Stepwise mutation of an antibody Fv against a bacterial metal-dependent transcriptional regulator

The target was a bacterial metal-dependent transcriptional regulator, possibly a single domain of it: MTPKREDYLKLIFELGGDEVKVNNKQIVSGLDVSAASVSEMISKLVKEDLVEHSPYQGVQLTEKGLKKASTLIRKHRIWEVFLVEHLNYTWND

The starting Fv, numbered sequentially along each chain rather than by an antibody scheme, was: VH: EVQLVQSGAEVKKPGASVKVSCKASGYDFTLFAIHWVRQAPGQGLEWMGRIIIFLGKTNYAQKFQGRVTMTRDTSISTAYMELSRLRSDDTAVYYCARTKLSYWGQGTLVTVSS VL: QSVLTQPPSVSEAPRQRVTISCSGSSSIIRDNQIHWYQQLPGKAPKLLIYYDDERAAGVSDRFSGSKSGTSASLAISGLQSEDEADYYCAAVDSGTATYVFGGGTKLTVL

The predicted pose of the binder on its target:
């Protein structure tokens, strides 16, 4: 299963991408995908103004990217709480 | 214009707690983190921790783990730092600062004396 | 004992150049991103340089940052009396976004 754009944004945020530049190796490791796949997705996120890319240093979230990431993370946490409280599920991520 | 406005100076006795507030304006408060940094008289800057506002998630410097609590109230765009079991060497100016420590509050002097 | 070591003070004449060093243990300088802050007397700190060498908005190009080996440096050229301040480096952990400050350097312009 191929990680989606949203998985990249959430990971970049979780790696501190609002405070620091996150390098491609961290993303490769965190999503267990090829460096080529990471480079392709980063190019897409740059075109959407969701990240800024510094060659050889990595990416950081733009304000637009941060807003999107925070929305995605809030939605995931609300759903996770609902599953635990009402359906007795545990989230395996 | 981004502004961080902190609560006024406080005098506390050893063993008490202090809670400093930091009211943000001029930006979407939930979008950024708030950090807390202190500076004892004549001394350097010391990072205490941060809170990611939209999550309420915190990370603290190891030195303050167990004594510091950082919270926020998004309805009034305000972050808080509470330091417990105060000692005389906690006398310092306490600053709040936004992500990357790019914008700073004016500082709050906390004096701990018997 | 700071993890990051700065000289306690430096001084230099007006219009000259000064360099303030920030030395770290082992890999702290290489593995983390370095920011620099200026603190004028009686004021809150101000961000000058972030990500090793990027100037913050409105900061003069007389200020520059660099990083090499186990050391980071802030250079200030064309020194002016208003540059008299305390200067702090900070390392930002790339995994946790936690900050560690150097001990600070007092700059005097003589």
């Amino acid at each position: 299963m191929t990680p989606k754009r949203e998985d990249y944004l959430k990971l970049i945020f979780e790696l501190g991408g609002d405070e620091v530049k996150v390098n491609n190796k961290q993303i490769v490791s965190g999503l267990d995908v090829s460096a080529a796949s990471v480079s392709e997705m980063i190019s897409k996120l740059v075109k959407e103004d969701l990240v800024e890319h510094s060659p050889y240093q990595g990416v950081q979230l733009t304000e637009k990217g941060l807003k999107k990431a925070s929305t995605l993370i809030r939605k995931h946490r609300i759903w996770e709480v609902f599953l635990v409280e009402h359906l007795n599920y545990t989230w395996n991520d | 214009e981004v502004q961080l406005v902190q609560s006024g100076a406080e005098v506390k006795k050893p063993g008490a707690s202090v809670k400093v507030s930091c009211k943000a304006s001029g930006y979407d408060f939930t979008l950024f983190a708030i950090h807390w940094v202190r500076q004892a008289p004549g001394q350097g800057l010391e990072w205490m921790g941060r809170i990611i506002i939209f999550l309420g998630k915190t990370n603290y410097a190891q030195k303050f783990q167990g004594r510091v609590t950082m919270t926020r109230d998004t309805s009034i765009s305000t972050a808080y730092m509470e330091l417990s079991r105060l000692r005389s060497d906690d006398t310092a100016v306490y600053y709040c600062a936004r992500t990357k420590l790019s914008y700073w509050g004016q500082g709050t002097l906390v004096t701990v004396s018997s | 004992q700071s993890v990051l070591t700065q000289p306690p003070s430096v001084s230099e004449a007006p219009r000259q150049r000064v360099t303030i060093s920030c030395s770290g243990s082992s890999s702290i300088i290489r593995d983390n991103q370095i920011h620099w802050y200026q603190q004028l007397p009686g004021k809150a700190p101000k961000l000058l340089i972030y990500y090793d060498d990027e100037r913050a908005a409105g900061v003069s190009d007389r200020f520059s940052g660099s990083k090499s080996g186990t050391s980071a440096s802030l250079a200030i050229s064309g020194l002016q009396s208003e540059d008299e301040a305390d200067y702090y480096c900070a390392a930002v952990d790339s995994g946790t976004a936690t900050y560690v400050f150097g001990g600070g350097t007092k700059l005097t312009v003589l």

None of these antibodies was made or assayed, so all structures and effects on binding are predictions.

Step 1. VH p.Thr99Ser, in CDR-H3, ranked far worse than the starting design. Threonine had rested against target Glu19, and with serine the Fv could not be placed reliably on the target. Serine keeps the hydroxyl but lacks the methyl group, which suggested that the branched shape of threonine helped to fill the space beside Glu19 or to steady the loop. The starting design remained the current lead.

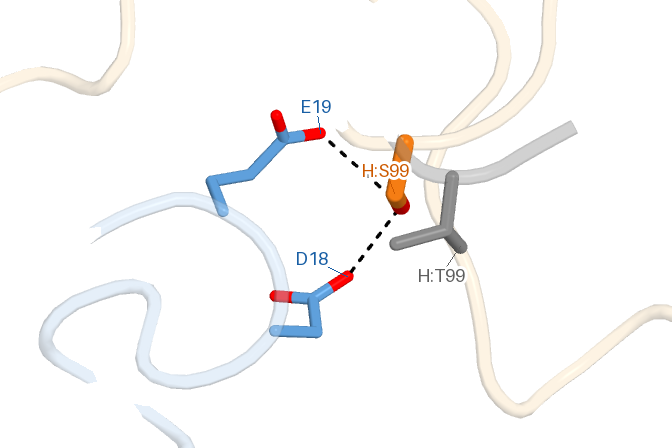
VH p.Thr99Ser beside target Asp18 and Glu19, with the old side chain in gray, the new one in orange and target residues in blue. Throughout, dashed lines are the polar contacts of just the one model drawn; the text goes by what most predictions agree on, which may be fewer bonds.

Step 2. VL p.Gln33Tyr, in CDR-L1, made the Fv much less likely to bind, by the model. Glutamine had lain along target loop residues Val20 and Lys21 and hydrogen-bonded to the Lys21 backbone. The variant gave no trustworthy complex to inspect, but a rigid aromatic ring was plausibly too bulky to sit so close to the target's main chain. The mutation was dropped.

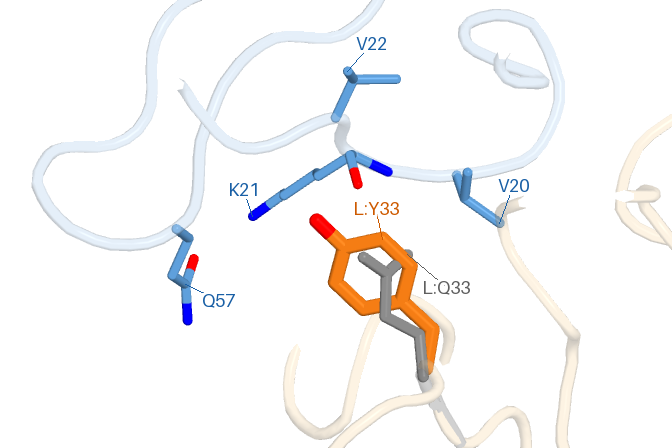
VL p.Gln33Tyr, laid onto the earlier design's pose, with target Val20, Lys21, Val22 and Gln57.

Step 3. VL p.Ser94Thr, in CDR-L3, was expected to enhance affinity over the starting design. Serine had only grazed target Leu15, Val20 and Gln26, and threonine did the same, so the contacts did not explain the gain. A branched side chain might have restrained the loop while staying small enough for the edge of the interface. This variant became the current lead.

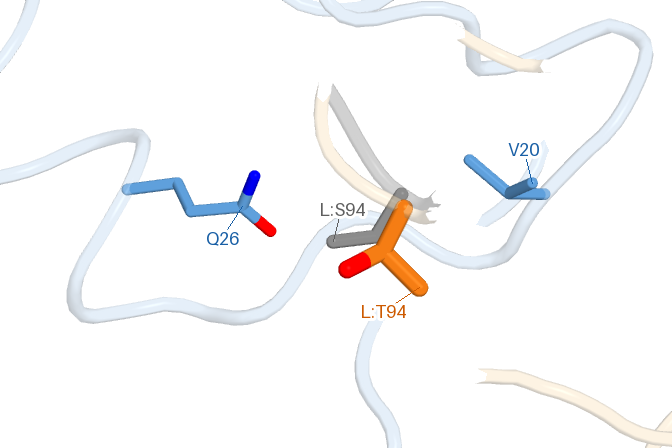
VL p.Ser94Thr near target Val20 and Gln26.

Step 4. VL p.Tyr51Phe, in CDR-L2, ranked better than the current lead. Tyrosine had contacted target Val20, Lys21 and Gln60, with hydrogen bonds to Gln60 and the Glu19 backbone. Phenylalanine gave up those bonds but lay against Glu19, Val20, Lys21 and Gln60, while VH Lys100 picked up a hydrogen bond to target Gln60. The ring therefore seemed to matter more than the hydroxyl, whose bonds may not have repaid the cost of removing it from water. The mutation was carried forward with VL Thr94.

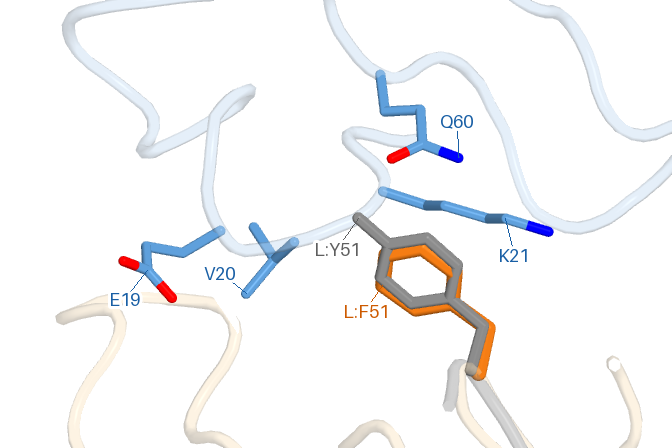
VL p.Tyr51Phe among target Glu19, Val20, Lys21 and Gln60.

Step 5. With VL p.Thr94Tyr, the Fv was expected to be a much weaker binder. Where threonine had brushed target Leu15, Val20 and Gln26, tyrosine leaned on Gln26, and VH Arg50 gained a salt bridge to target Glu19. These added contacts did not account for the loss, though a large ring may have been hard for CDR-L3 to accommodate. Threonine was retained.

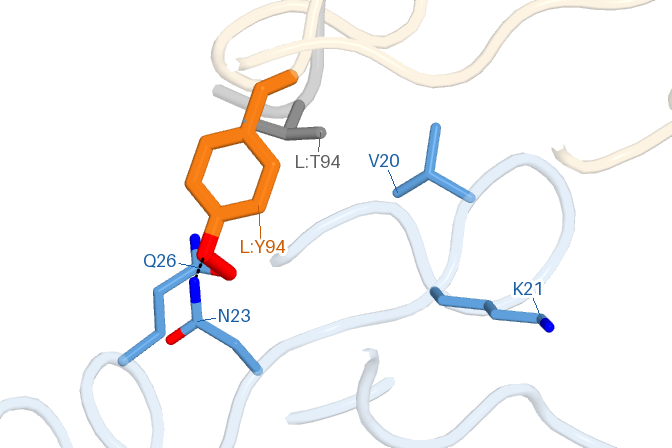
VL p.Thr94Tyr with target Val20, Lys21, Asn23 and Gln26.

Step 6. VL p.Phe51Ile was expected to reduce affinity. Phenylalanine had spanned target Glu19, Val20, Lys21 and Gln60, whereas isoleucine reached only Lys21. The neighbouring VL Asp52 also lost a hydrogen bond to target Gln57, although VL Thr94 settled against target Val20. Hydrophobicity alone appeared insufficient, since a short, branched side chain could not cover the same surface as a flat ring. The current lead stood.

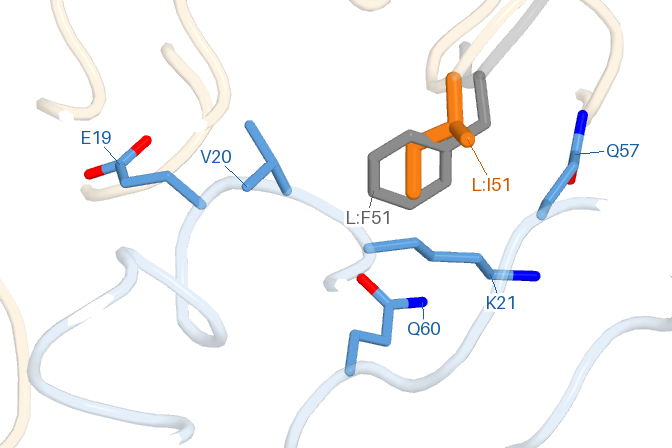
VL p.Phe51Ile alongside target Glu19, Val20, Lys21, Gln57 and Gln60.

Step 7. VH p.Phe54Tyr, in CDR-H2, left the Fv less likely to bind, by the model. Phenylalanine had nestled against a helical surface formed by target Phe13, Ser70, Ile73 and Arg74, and tyrosine kept only Ile73. Elsewhere, VH Arg50 gained a salt bridge to target Glu19 and the VL Thr94 backbone a hydrogen bond to target Gln26, while VH Lys100 lost its bond to target Gln60. The added hydroxyl probably fitted this partly hydrophobic patch poorly and displaced the ring. Phenylalanine stayed.

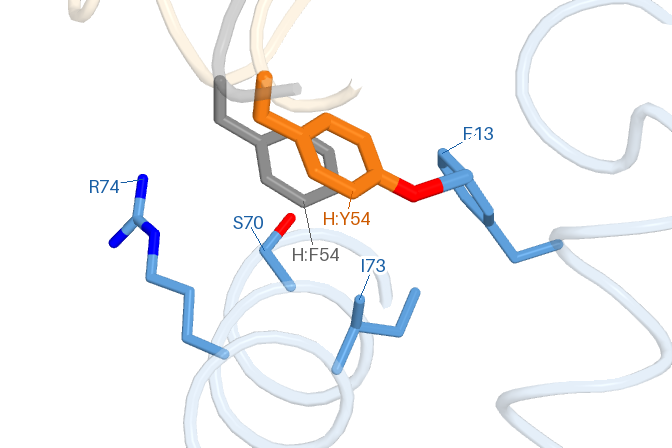
VH p.Phe54Tyr with target Phe13, Ser70, Ile73 and Arg74.

Step 8. VL p.Phe51Leu ranked far worse than the current lead. Leucine still touched target Val20 and Lys21 but no longer met Glu19 or Gln60, and the bond from VL Asp52 to target Gln57 was again lost. VH Arg50 gained a salt bridge to target Glu19, and VL Thr94 a contact with target Val20. The result again pointed to a need for the broad ring, though the contacts did not show why leucine fared worse than isoleucine. The mutation was discarded.

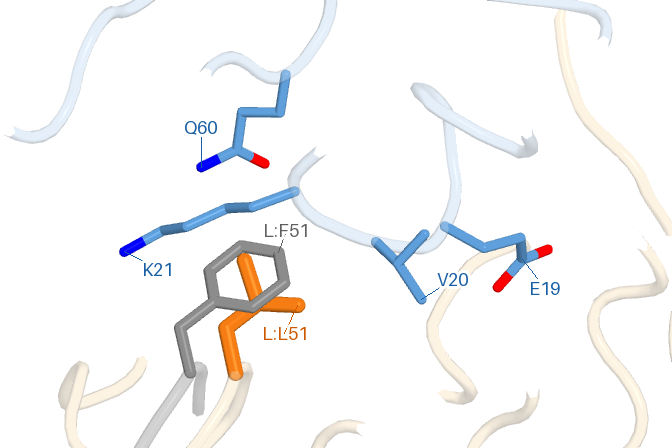
VL p.Phe51Leu next to target Glu19, Val20, Lys21 and Gln60.

Step 9. VL p.Phe51Lys was expected to reduce affinity sharply. The ring that had covered target Glu19, Val20, Lys21 and Gln60 was gone, and no dependable binding geometry emerged. Lysine offers no flat face, and its positive charge may have been unwelcome beside target Lys21. The current lead kept VL Phe51.

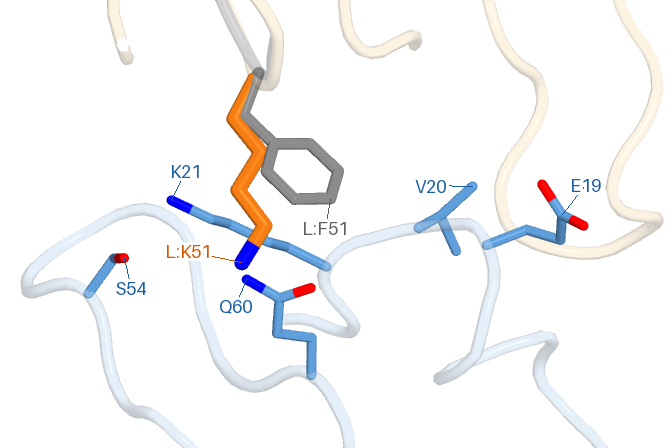
VL p.Phe51Lys, superimposed on the earlier design's pose, with target Glu19, Val20, Lys21, Ser54 and Gln60.

Step 10. After VL p.Gln33Glu, the Fv was far less likely to bind, by the model. Its position on the target became uncertain, so the new contacts could not be read. Glutamate is close to glutamine in size, but it is charged and its side chain cannot donate a hydrogen bond. Taken with step 2, this suggested that the approach to target Val20 and the Lys21 backbone depended on a slim, neutral amide. Glutamine was kept.

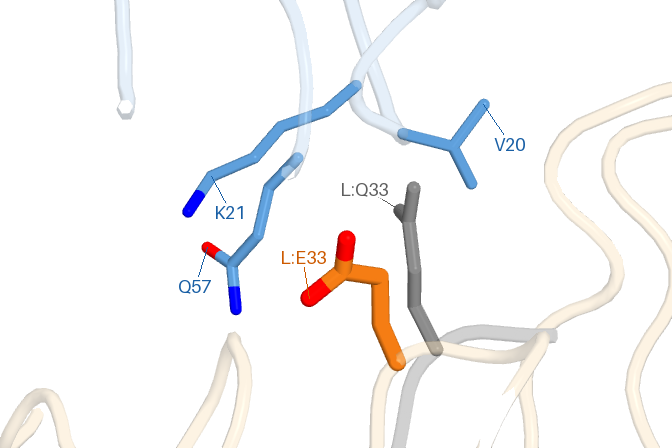
VL p.Gln33Glu near target Val20, Lys21 and Gln57.

Step 11. VH p.Phe32Tyr, in CDR-H1, ranked about level with the current lead. Phenylalanine had rested on target helix residues Glu63 and Leu66. Tyrosine preserved the Leu66 contact and hydrogen-bonded to Glu63, perhaps merely replacing bonds that both groups would otherwise make with water. The hydroxyl was tolerated here, unlike at VH position 54, but the mutation was not adopted.

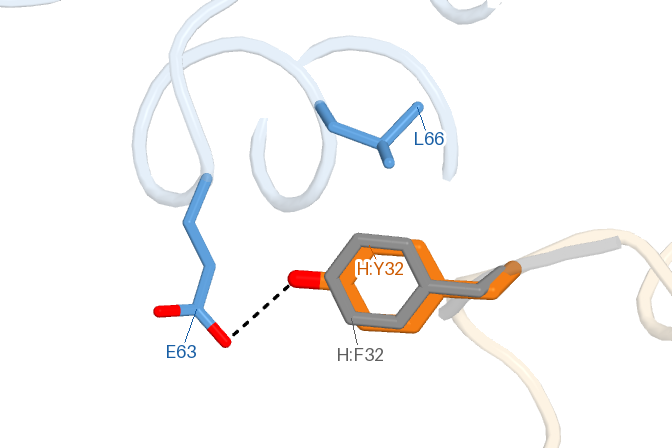
VH p.Phe32Tyr beside target Glu63 and Leu66.

Step 12. VL p.Ala97Ile, in CDR-L3, was expected to give a stronger binder. Alanine had reached only target Glu19, while isoleucine extended across Gly16, Glu19 and Val20. VL Thr94 also came to rest on target Val20. Because glycine has no side chain, it can leave a hollow in a surface, and the larger hydrophobic group probably filled space that alanine had left open. The mutation joined VL Phe51 and Thr94 in the current lead.

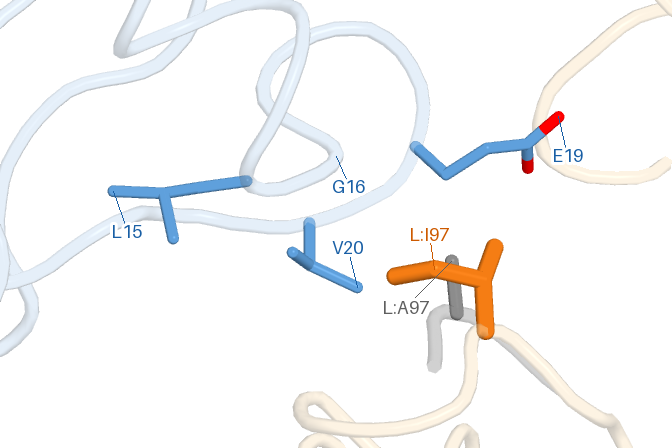
VL p.Ala97Ile with target Leu15, Gly16, Glu19 and Val20.

Step 13. VL p.Thr94Phe ranked worse than the current lead. Phenylalanine maintained threonine's contact with target Val20 and added Gln26, so the contacts alone gave no reason for the decline. As with tyrosine in step 5, aromatic bulk seemed ill suited to this part of the loop, even without a hydroxyl. Threonine remained in place.

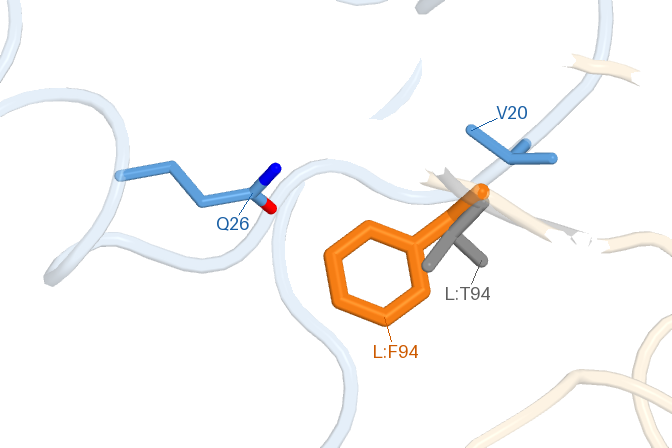
VL p.Thr94Phe alongside target Val20 and Gln26.

Step 14. VH p.Leu31Ile, in CDR-H1, was expected to leave affinity essentially unchanged. Both side chains lay against target Leu66 and Lys67. This stretch of helix apparently accepted a medium-sized aliphatic group wherever it branched. The current lead kept leucine.

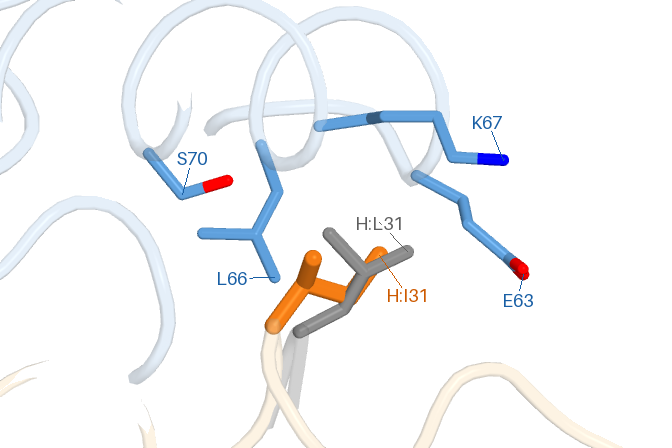
VH p.Leu31Ile near target Glu63, Leu66, Lys67 and Ser70.

Step 15. With VH p.Thr30Asp, also in CDR-H1, the Fv was about as likely to bind as before, by the model. Threonine had scarcely reached target Arg74, whereas aspartate formed a salt bridge with it. Charge pairs at the edge of an interface often yield little, because water screens them and a flexible side chain must be held still, and that may have applied here. The mutation was not carried forward.

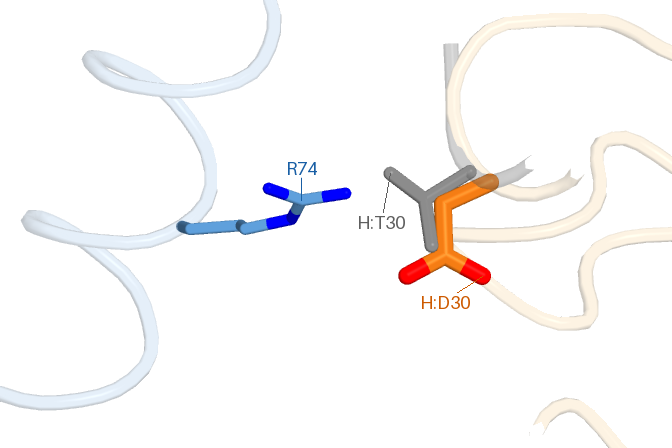
VH p.Thr30Asp beside target Arg74.

Step 16. VL p.Tyr99Leu, in CDR-L3, ranked about the same as the current lead. Tyrosine had hydrogen-bonded to target Glu19, while leucine made no lasting contact with the target, and VH Arg50 came to lie against Glu19. The tyrosine's bond seemed dispensable, possibly because VH residues also engaged that glutamate. The current lead was left unchanged.

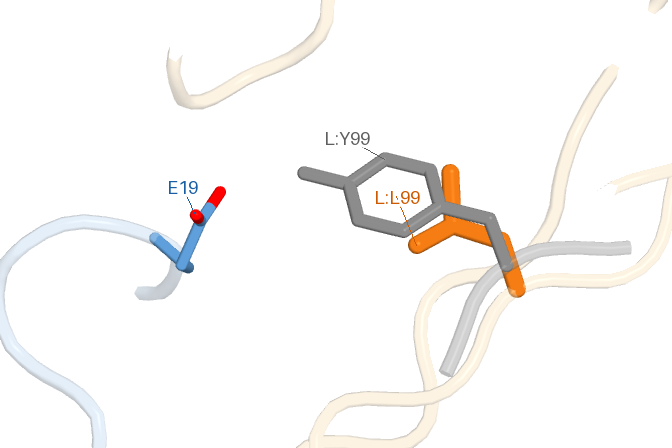
VL p.Tyr99Leu next to target Glu19.

The best design overall was the one reached in step 12, carrying VL p.Tyr51Phe + p.Ser94Thr + p.Ala97Ile. It ranked far better than the starting Fv, and its interface was predicted with confidence.

Its sequence was: VH: EVQLVQSGAEVKKPGASVKVSCKASGYDFTLFAIHWVRQAPGQGLEWMGRIIIFLGKTNYAQKFQGRVTMTRDTSISTAYMELSRLRSDDTAVYYCARTKLSYWGQGTLVTVSS VL: QSVLTQPPSVSEAPRQRVTISCSGSSSIIRDNQIHWYQQLPGKAPKLLIYFDDERAAGVSDRFSGSKSGTSASLAISGLQSEDEADYYCAAVDTGTITYVFGGGTKLTVL

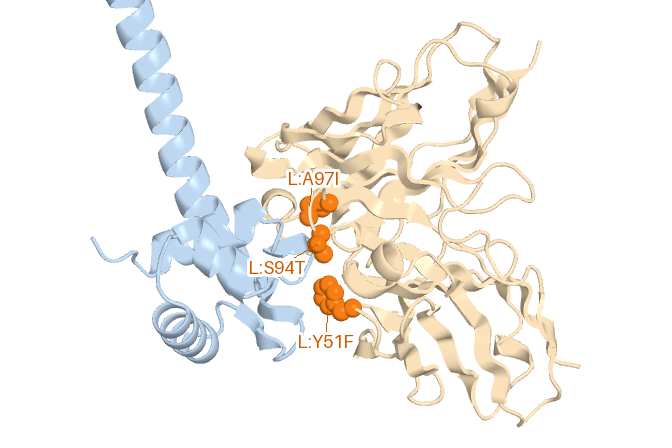
The whole final complex, with the target in pale blue, the Fv in pale orange and the side chains changed by VL p.Tyr51Phe + p.Ser94Thr + p.Ala97Ile as orange spheres.

The predictions favored a binder that closely enclosed the target segment from Gly16 to Lys21. On VL, this meant a neutral amide at Gln33 for the target Lys21 backbone, a plain aromatic ring at Phe51 reaching across to target Gln60, a small branched residue at Thr94, and a larger aliphatic one at Ile97 over target Gly16, Glu19 and Val20. On VH, Thr99 was strongly preferred to serine beside target Glu19. In the final model, VH His35, Arg50 and Lys100 also made polar contacts with that glutamate, while VL Asp52 and Glu54 paired with target Gln57 and Lys21, respectively, though none of these binder positions was varied.

Along the adjoining helices, the predictions favored phenylalanine over tyrosine at VH position 54, against target Phe13, Ser70, Ile73 and Arg74, with the unvaried VH Ile52 and Leu55 also meeting target Phe13. There was more latitude in CDR-H1, which accepted threonine or aspartate at VH 30, leucine or isoleucine at VH 31, and phenylalanine or tyrosine at VH 32. VL 99 likewise accepted leucine in place of tyrosine.

The predictions disfavored tyrosine or glutamate at VL 33, aliphatic residues or lysine at VL 51, and aromatic rings at VL 94. Across these steps they tended to reward well-fitted nonpolar surface, while an extra hydrogen bond or salt bridge from CDR-H1 brought no clear predicted gain.